# Reading a nanobody interface, one side chain at a time

An arginine near the start of the target chain sat in a loop, holding two of the binder's aspartates in salt bridges at once. It belonged to a DNA-binding protein from Sphingomonadales, possibly a single domain of it, and the binder was a 123-residue nanobody. The structures and binding effects described here, however plausible, were all computed rather than measured.

The target: MSTQRLTQVEPAVVNKMAAMLKSQKPEVIQNHFGIGLNTWVKLREGKAIRHSVAVRLLQRLQKDELI

The starting nanobody: EVQLVESGGGLVKPGGSLRLSCAASGRTFGIATMAWFRQAPGKEREFVSAIRYDGSTDYADSVKGRFTISRDNAKNSLYLQMNSLRAEDTAVYYCAASFLISGDGYDESDFYWGQGTLVTVSS

Computed backbone of the complex, before any changes:
């Protein structure tokens, strides 16, 4: 397993996530989205993240009816 | 859930035109990349065109200059205007949507898919 597949989440999705947060403290981000601060920073910067993380995030956002 | 329903397929002669439509449902149609793919009999599904949330577009070389993708976010609709049709354009055309961007092109596993609409270009 030498290569992890990376993908970028659509910037418009990330912008919608940012608008939902009352604060960007790690515990708030984890509670709303189930991701860590490092992942959140990558998302806000438009950087690719691990594909499995992106899929899990999208599934959570759909379950919560946010997208 | 994102739900996609294509329409507008049919029989057309070479050189003709056809406009495909895709009705999309879902909470945030306008933040996804929307795309058309097609699959000819006995061939793998191939990318045709995409339009991103910011309105930028991409086209396969085989259709560039003949096909135009557009969308109307107010109507949650995606369109493909197909001009100068050729026999090799015969295929089932699929509407697709993704919230992910691949650096290597358009990864089919990241898309939600419609059922397809058949386009036949024949004399």
């Amino acid at each position: 397993m030498s290569t992890q597949r990376l993908t970028q989440v659509e910037p418009a999705v990330v912008n919608k996530m940012a608008a939902m947060l009352k604060s960007q403290k790690p515990e708030v981000i984890q509670n709303h989205f189930g991701i860590g601060l490092n992942t959140w920073v990558k998302l806000r910067e438009g950087k690719a993240i691990r594909h499995s993380v992106a899929v899990r995030l999208l599934q959570r956002l759909q379950k919560d009816e946010l997208i | 859930e994102v739900q996609l329903v294509e329409s507008g397929g049919g029989l057309v002669k070479p050189g003709g035109s056809l406009r495909l439509s895709c009705a999309a449902s879902g909470r945030t149609f306008g933040i996804a990349t929307m795309a058309w793919f097609r699959q000819a009999p006995g061939k793998e599904r191939e990318f045709v065109s995409a339009i991103r949330y910011d309105g930028s577009t991409d086209y396969a070389d085989s259709v560039k200059g003949r096909f135009t993708i557009s969308r109307d976010n107010a109507k949650n609709s995606l369109y493909l205007q197909m001009n100068s049709l050729r026999a090799e354009d015969t295929a089932v055309y699929y509407c697709a949507a993704s919230f992910l961007i691949s650096g290597d092109g358009y990864d089919e596993s990241d898309f939600y898919w419609g059922q397809g609409t058949l386009v036949t270009v024949s004399s």

That arginine was the target's Arg5, and its partners were Asp107 and Asp110 in the binder's third recognition loop, CDR3. In the same loop, Phe99 and Ile101 made backbone-to-backbone hydrogen bonds with the target's Glu10 and Gln8, respectively. From CDR1, Ile31 rested on the target's Ala12, Val13 and Ile67. Each mutant was built on, and compared with, the best design up to that point, which I call the working design.

## Around the target's arginine

We began with Asp110Ser. Binding-wise, this mutant was predicted to be impaired. The binder's aspartate had made both a salt bridge to target Arg5 and a hydrogen bond to target His51. Serine, shorter and uncharged, presumably could not do that double duty, although the modelled complex was too uncertain to show what it did instead.

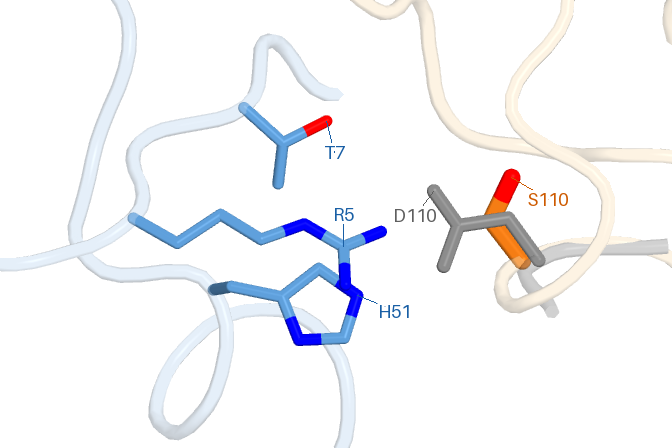
Asp110Ser, with the old side chain in gray, the new one in orange, and target Arg5, Thr7 and His51 in blue. Throughout, dashed lines are the polar contacts of just the one model drawn; a bond that most other predictions lack is treated as absent in the text.

Next came Asp107Tyr, whose predicted affinity was higher than the working design's. The salt bridge to target Arg5 gave way to tyrosine packing against that arginine, and the binder's Ser102 gained hydrogen bonds to target Arg5 and Thr7. Aromatic rings pair well with arginine's flat, charged end, and together these gains apparently outweighed the missing salt bridge. Tyr107 was carried forward.

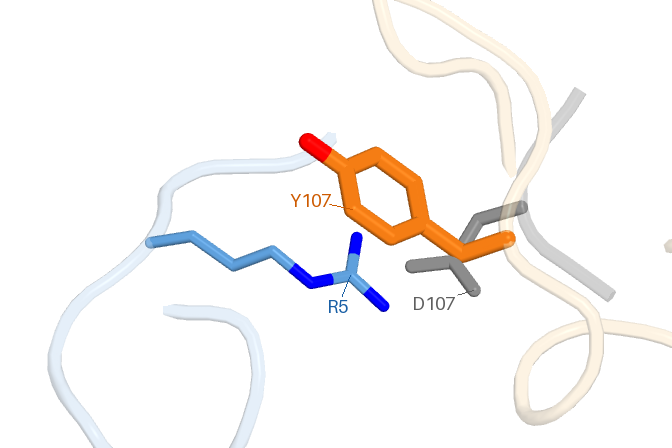
Asp107Tyr beside the target's Arg5.

## The hydrophobic patch and its surroundings

For Phe99Lys, computed affinity for the target worsened. The phenylalanine had lain against target Val13, Leu58 and Ile67, whereas lysine only grazed Leu58. The binder shifted, and its Leu100 took over the backbone pairing with target Glu10. A charged side chain was probably a poor match for so greasy a surface.

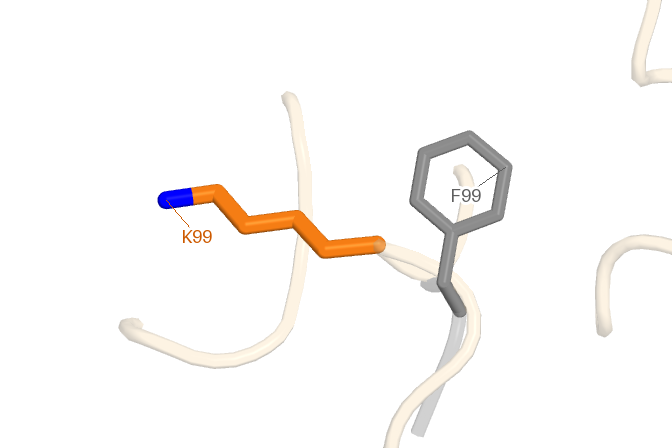
Phe99Lys, with the earlier binder superimposed on the new pose.

By the model's reckoning, Leu100Ile/Tyr107Asp/Asp110Gln was a far weaker binder than the working design. The binder's Leu100 had nestled against target Thr7, Val9 and Leu58, while its Tyr107 and Asp110 had shared target Arg5. No reliable arrangement emerged for the mutant. With both regions disturbed at once, I could not assign the loss to any one change.

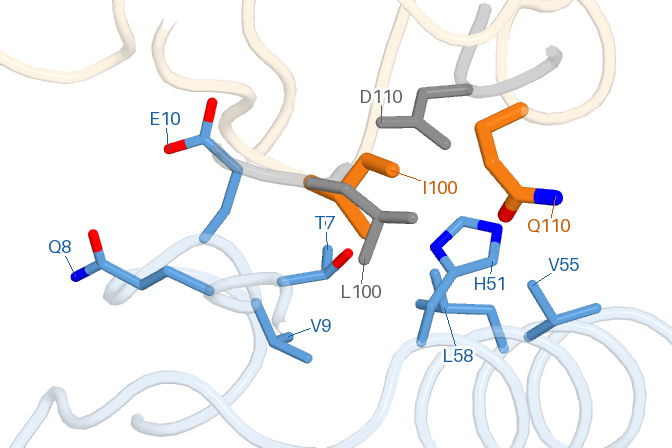
Leu100Ile and Asp110Gln among target residues including Thr7, Val9, His51 and Leu58.

Then Ala32Lys/Tyr53Leu/Asp110Glu lowered predicted binding sharply. Beforehand, the binder's Ala32 had just brushed target Glu10, its Tyr53 had leaned on target Ala12, and its Asp110 had held target Arg5 and His51. A lysine near a glutamate might have looked attractive on paper, but the binder could not be placed with confidence, and the three effects could not be separated.

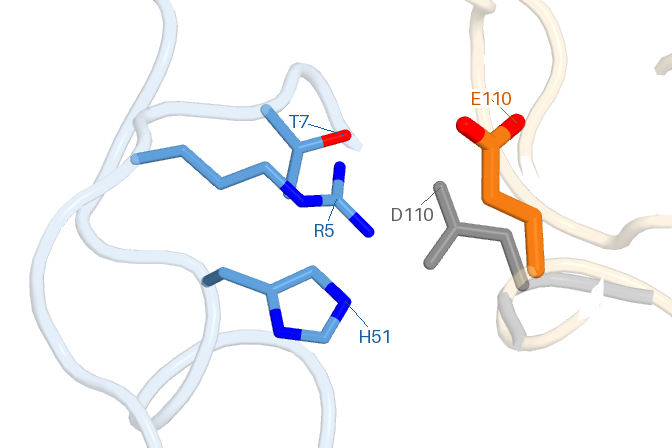
Asp110Glu near target Arg5, Thr7 and His51, with the mutant overlaid on the earlier design's pose.

## Where CDR3 met the target's N-terminal loop

In terms of modelled binding, Ile101Asn was impaired. Isoleucine had packed against target Gln8 and Glu10 while its backbone bonded to target Thr7 and Gln8. Asparagine kept only the backbone pairing with Gln8, and the binder's Thr33 lost its backbone bond to target Glu10. In this setting, the polar side chain seemed to give up packing without finding partners of its own.

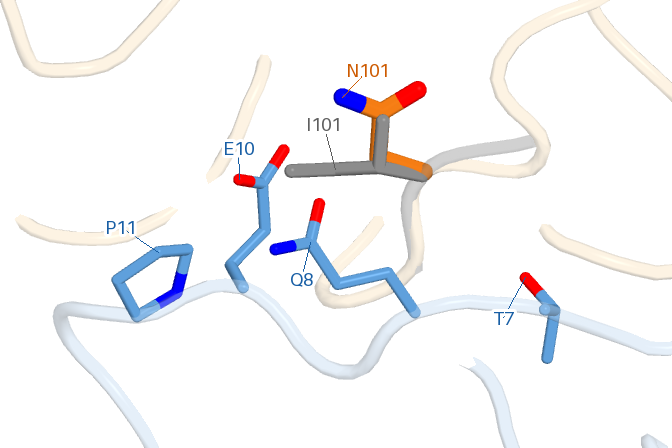
Ile101Asn alongside target Thr7, Gln8, Glu10 and Pro11.

With Asp110Glu alone, affinity appeared lower than the working design's in the prediction. Glutamate preserved the salt bridge to target Arg5 but lost the hydrogen bond to target His51, and the binder's Tyr107 came off the arginine. Charge was evidently not enough: one extra methylene probably upset the geometry of the cluster.

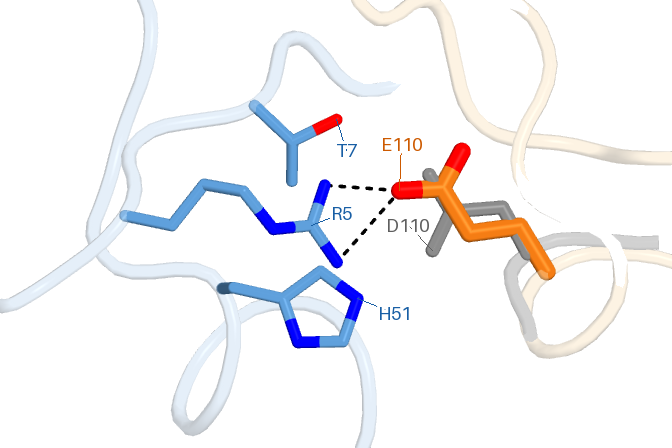
Asp110Glu with the target's Arg5, Thr7 and His51.

On to Leu100Thr: expected affinity worsened greatly. Leucine had reached target Thr7, Val9 and Leu58, but threonine reached only Thr7, and the binder's Ser102 also lost its bond to that residue. The likely trouble was that a short, partly polar side chain could not cover the two hydrophobic partners.

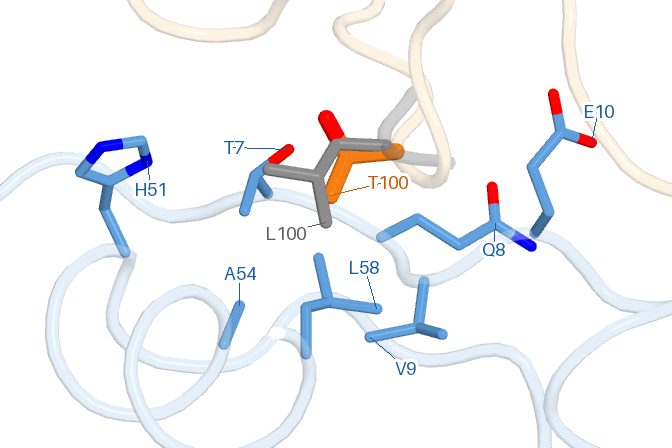
Leu100Thr facing target residues including Thr7, Val9, Ala54 and Leu58.

The model judged Asp110Asn a much weaker binder than the working design. Asparagine, similar in shape but neutral, made only a hydrogen bond to target Arg5 and none to target His51. The binder's Ser102 and Tyr107 let go of the arginine as well. Taken with serine and glutamate, this suggested that the position needed both aspartate's charge and its length. Why asparagine fared worse than serine remained unclear.

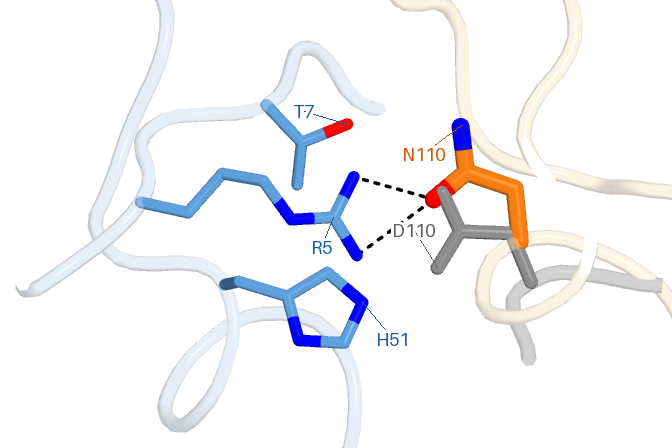
Asp110Asn next to target Arg5, Thr7 and His51.

Ser102Ile, in turn, lowered computed binding by a wide margin. Serine had hydrogen-bonded to target Arg5 and Thr7, while isoleucine found no lasting contact. Next door, the binder's Ile101 lost its backbone bond to target Thr7. I read this as a polar spot suited to a small hydroxyl group, where a branched hydrocarbon added bulk and could offer no hydrogen bond.

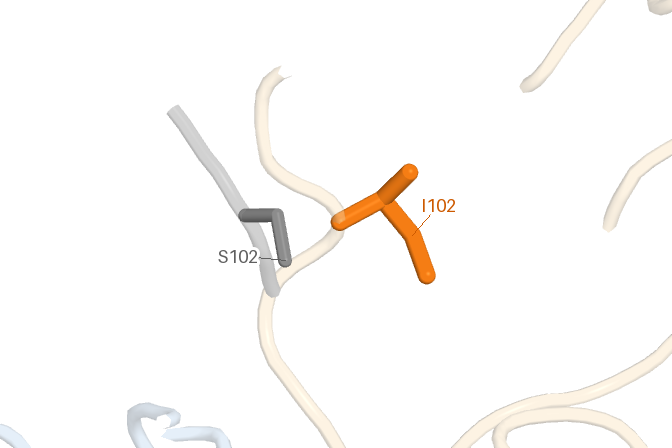
Ser102Ile, with the previous binder laid over the new pose.

## Around the target's glutamate and the adjoining helix

As for binding, Ser98Lys was predicted to be severely impaired. The binder's serine had only skimmed target Glu10, and with lysine there was no trustworthy complex to inspect. Lack of room for a long side chain was one possibility, but the contacts did not settle it. A nearby opposite charge was clearly no guarantee of a gain.

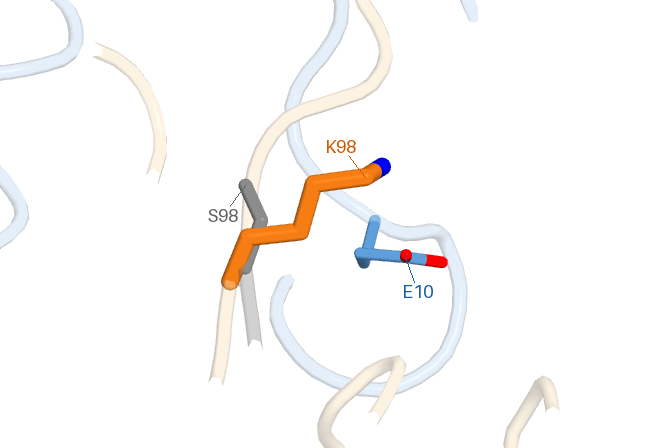
Ser98Lys near the target's Glu10.

The modelled affinity of Ile31Met/Ile101Asn/Gly103Leu, compared with the working design's, was higher. The binder's Met31 kept isoleucine's contacts with target Ala12, Val13 and Ile67 and extended to target Lys16. Its Asn101 retained the backbone bonds to target Thr7 and Gln8, and replaced packing on Gln8 and Glu10 with hydrogen bonds. Binder position 103 made no steady contact before or after.

Asparagine at 101 had been a setback on its own, so its behaviour apparently depended on its company. Neither of the other changes was tried alone, and the credit belonged to the set. All three entered the working design.

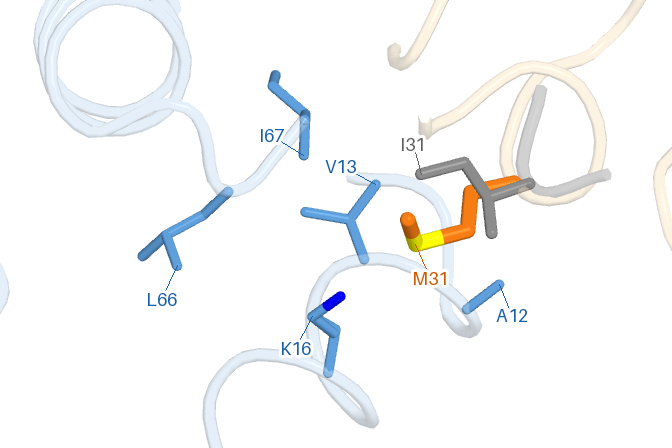
Ile31Met against target Ala12, Val13, Lys16, Leu66 and Ile67.

## The binder's aromatic side chains

For Tyr107Asn, predicted affinity fell. Where the ring had lain against target Arg5, asparagine scarcely reached it, and the binder's Ser102 lost its bond to that arginine. A new contact between binder Leu103 and target Ala48 did not make up the difference. Tyrosine had now outperformed both aspartate and asparagine, consistent with the arginine favoring a broad surface on this side.

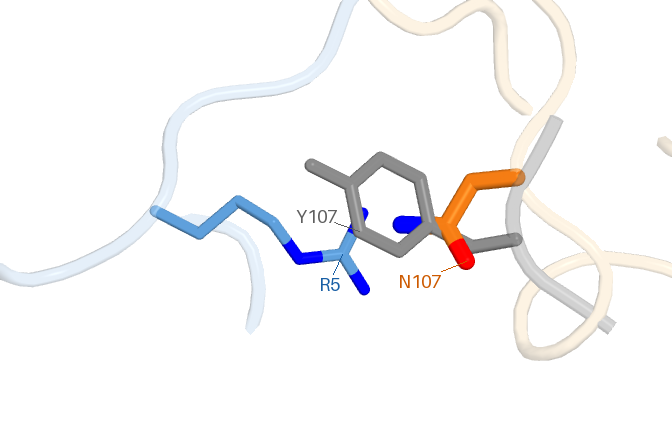
Tyr107Asn beside target Arg5.

By the model's estimate, Tyr53Met was a stronger binder than the working design. The tyrosine, in CDR2, had rested on target Ala12, whereas methionine made only glancing contact with target Glu10 and Ala12. Elsewhere, the binder's Leu100 gained packing against target Ala54. The local contacts did not explain the improvement, though removing the ring may have let the binder settle differently. Met53 was kept.

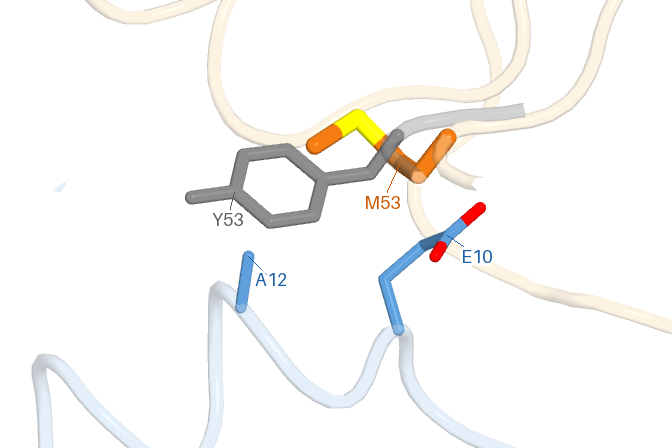
Tyr53Met with target Glu10 and Ala12.

Phe99Met lowered modelled binding steeply. Methionine retained the backbone bond to target Glu10 and touched the same target residues, Val13, Leu58 and Ile67. The visible losses lay in CDR1, including Arg27's packing on target Leu66 and Met31's on target Lys16. Perhaps a flexible chain could not support the surrounding interface as a rigid ring had, an idea that also fitted the lysine result.

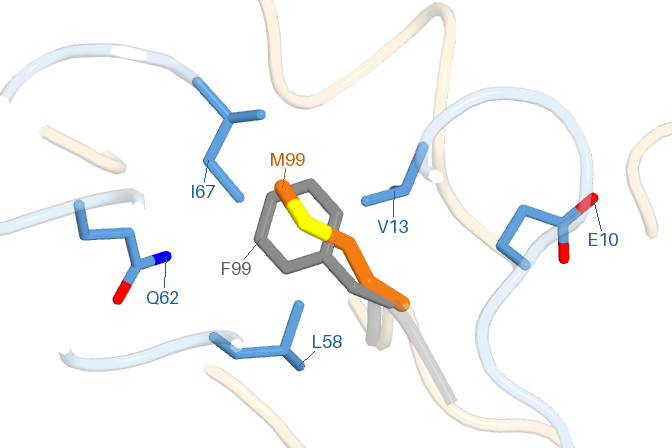
Phe99Met among target Glu10, Val13, Leu58, Gln62 and Ile67.

Binding-wise, Ala32Arg/Tyr107Ile/Tyr112His was heavily impaired in the prediction. The binder's Arg32, like alanine, hardly met target Glu10, while its Ile107 still packed against target Arg5 and added target His51. Its His112 lost the hydrogen bond and packing that tyrosine had made with target Gln62, and its Arg27 came away from target Glu65 and Leu66. A loosened hold on the target's C-terminal end was a plausible cause, but no single change was isolated.

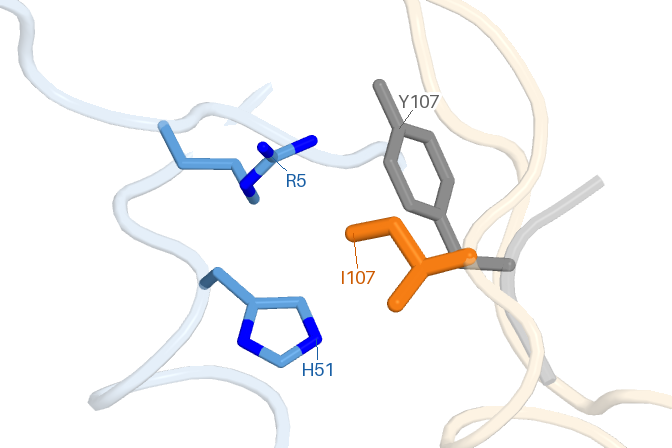
Tyr107Ile next to target Arg5 and His51.

## The interface as a whole

The best design overall was Ile31Met/Tyr53Met/Ile101Asn/Gly103Leu/Asp107Tyr. It was predicted to bind far better than the starting nanobody, and its interface was modelled with confidence.

Its sequence: EVQLVESGGGLVKPGGSLRLSCAASGRTFGMATMAWFRQAPGKEREFVSAIRMDGSTDYADSVKGRFTISRDNAKNSLYLQMNSLRAEDTAVYYCAASFLNSLDGYYESDFYWGQGTLVTVSS

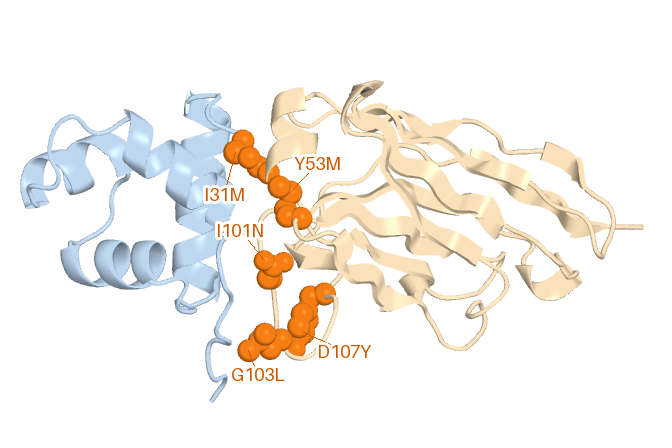
The whole final complex, with the target in pale blue, the binder in pale orange, and side chains that differ from the start as orange spheres.

So what did this target want from a binder? The predictions favored a hydrophobic center in CDR3, with a phenylalanine ring at 99 over target Val13, Leu58 and Ile67, and a leucine at 100 reaching target Val9, Ala54 and Leu58. Backbone bonds from binder positions 99 and 101 tied that center to the target's loop. Around target Arg5, they favored three complementary binder side chains: a small hydroxyl at 102, a tyrosine at 107, and an aspartate at 110 that also engaged target His51.

Toward the edges, they favored methionine over tyrosine at binder position 53, and Met31, Asn101 and Leu103 as a group. The best design also kept its Tyr112 and Arg27 against the target's C-terminal end, though neither was tested alone. The predictions argued against lysine at binder positions 98 or 99, a short polar residue at 100 or 107, and hydrophobic bulk at 102. They even argued against swaps that looked conservative: methionine for Phe99, and glutamate or asparagine for Asp110.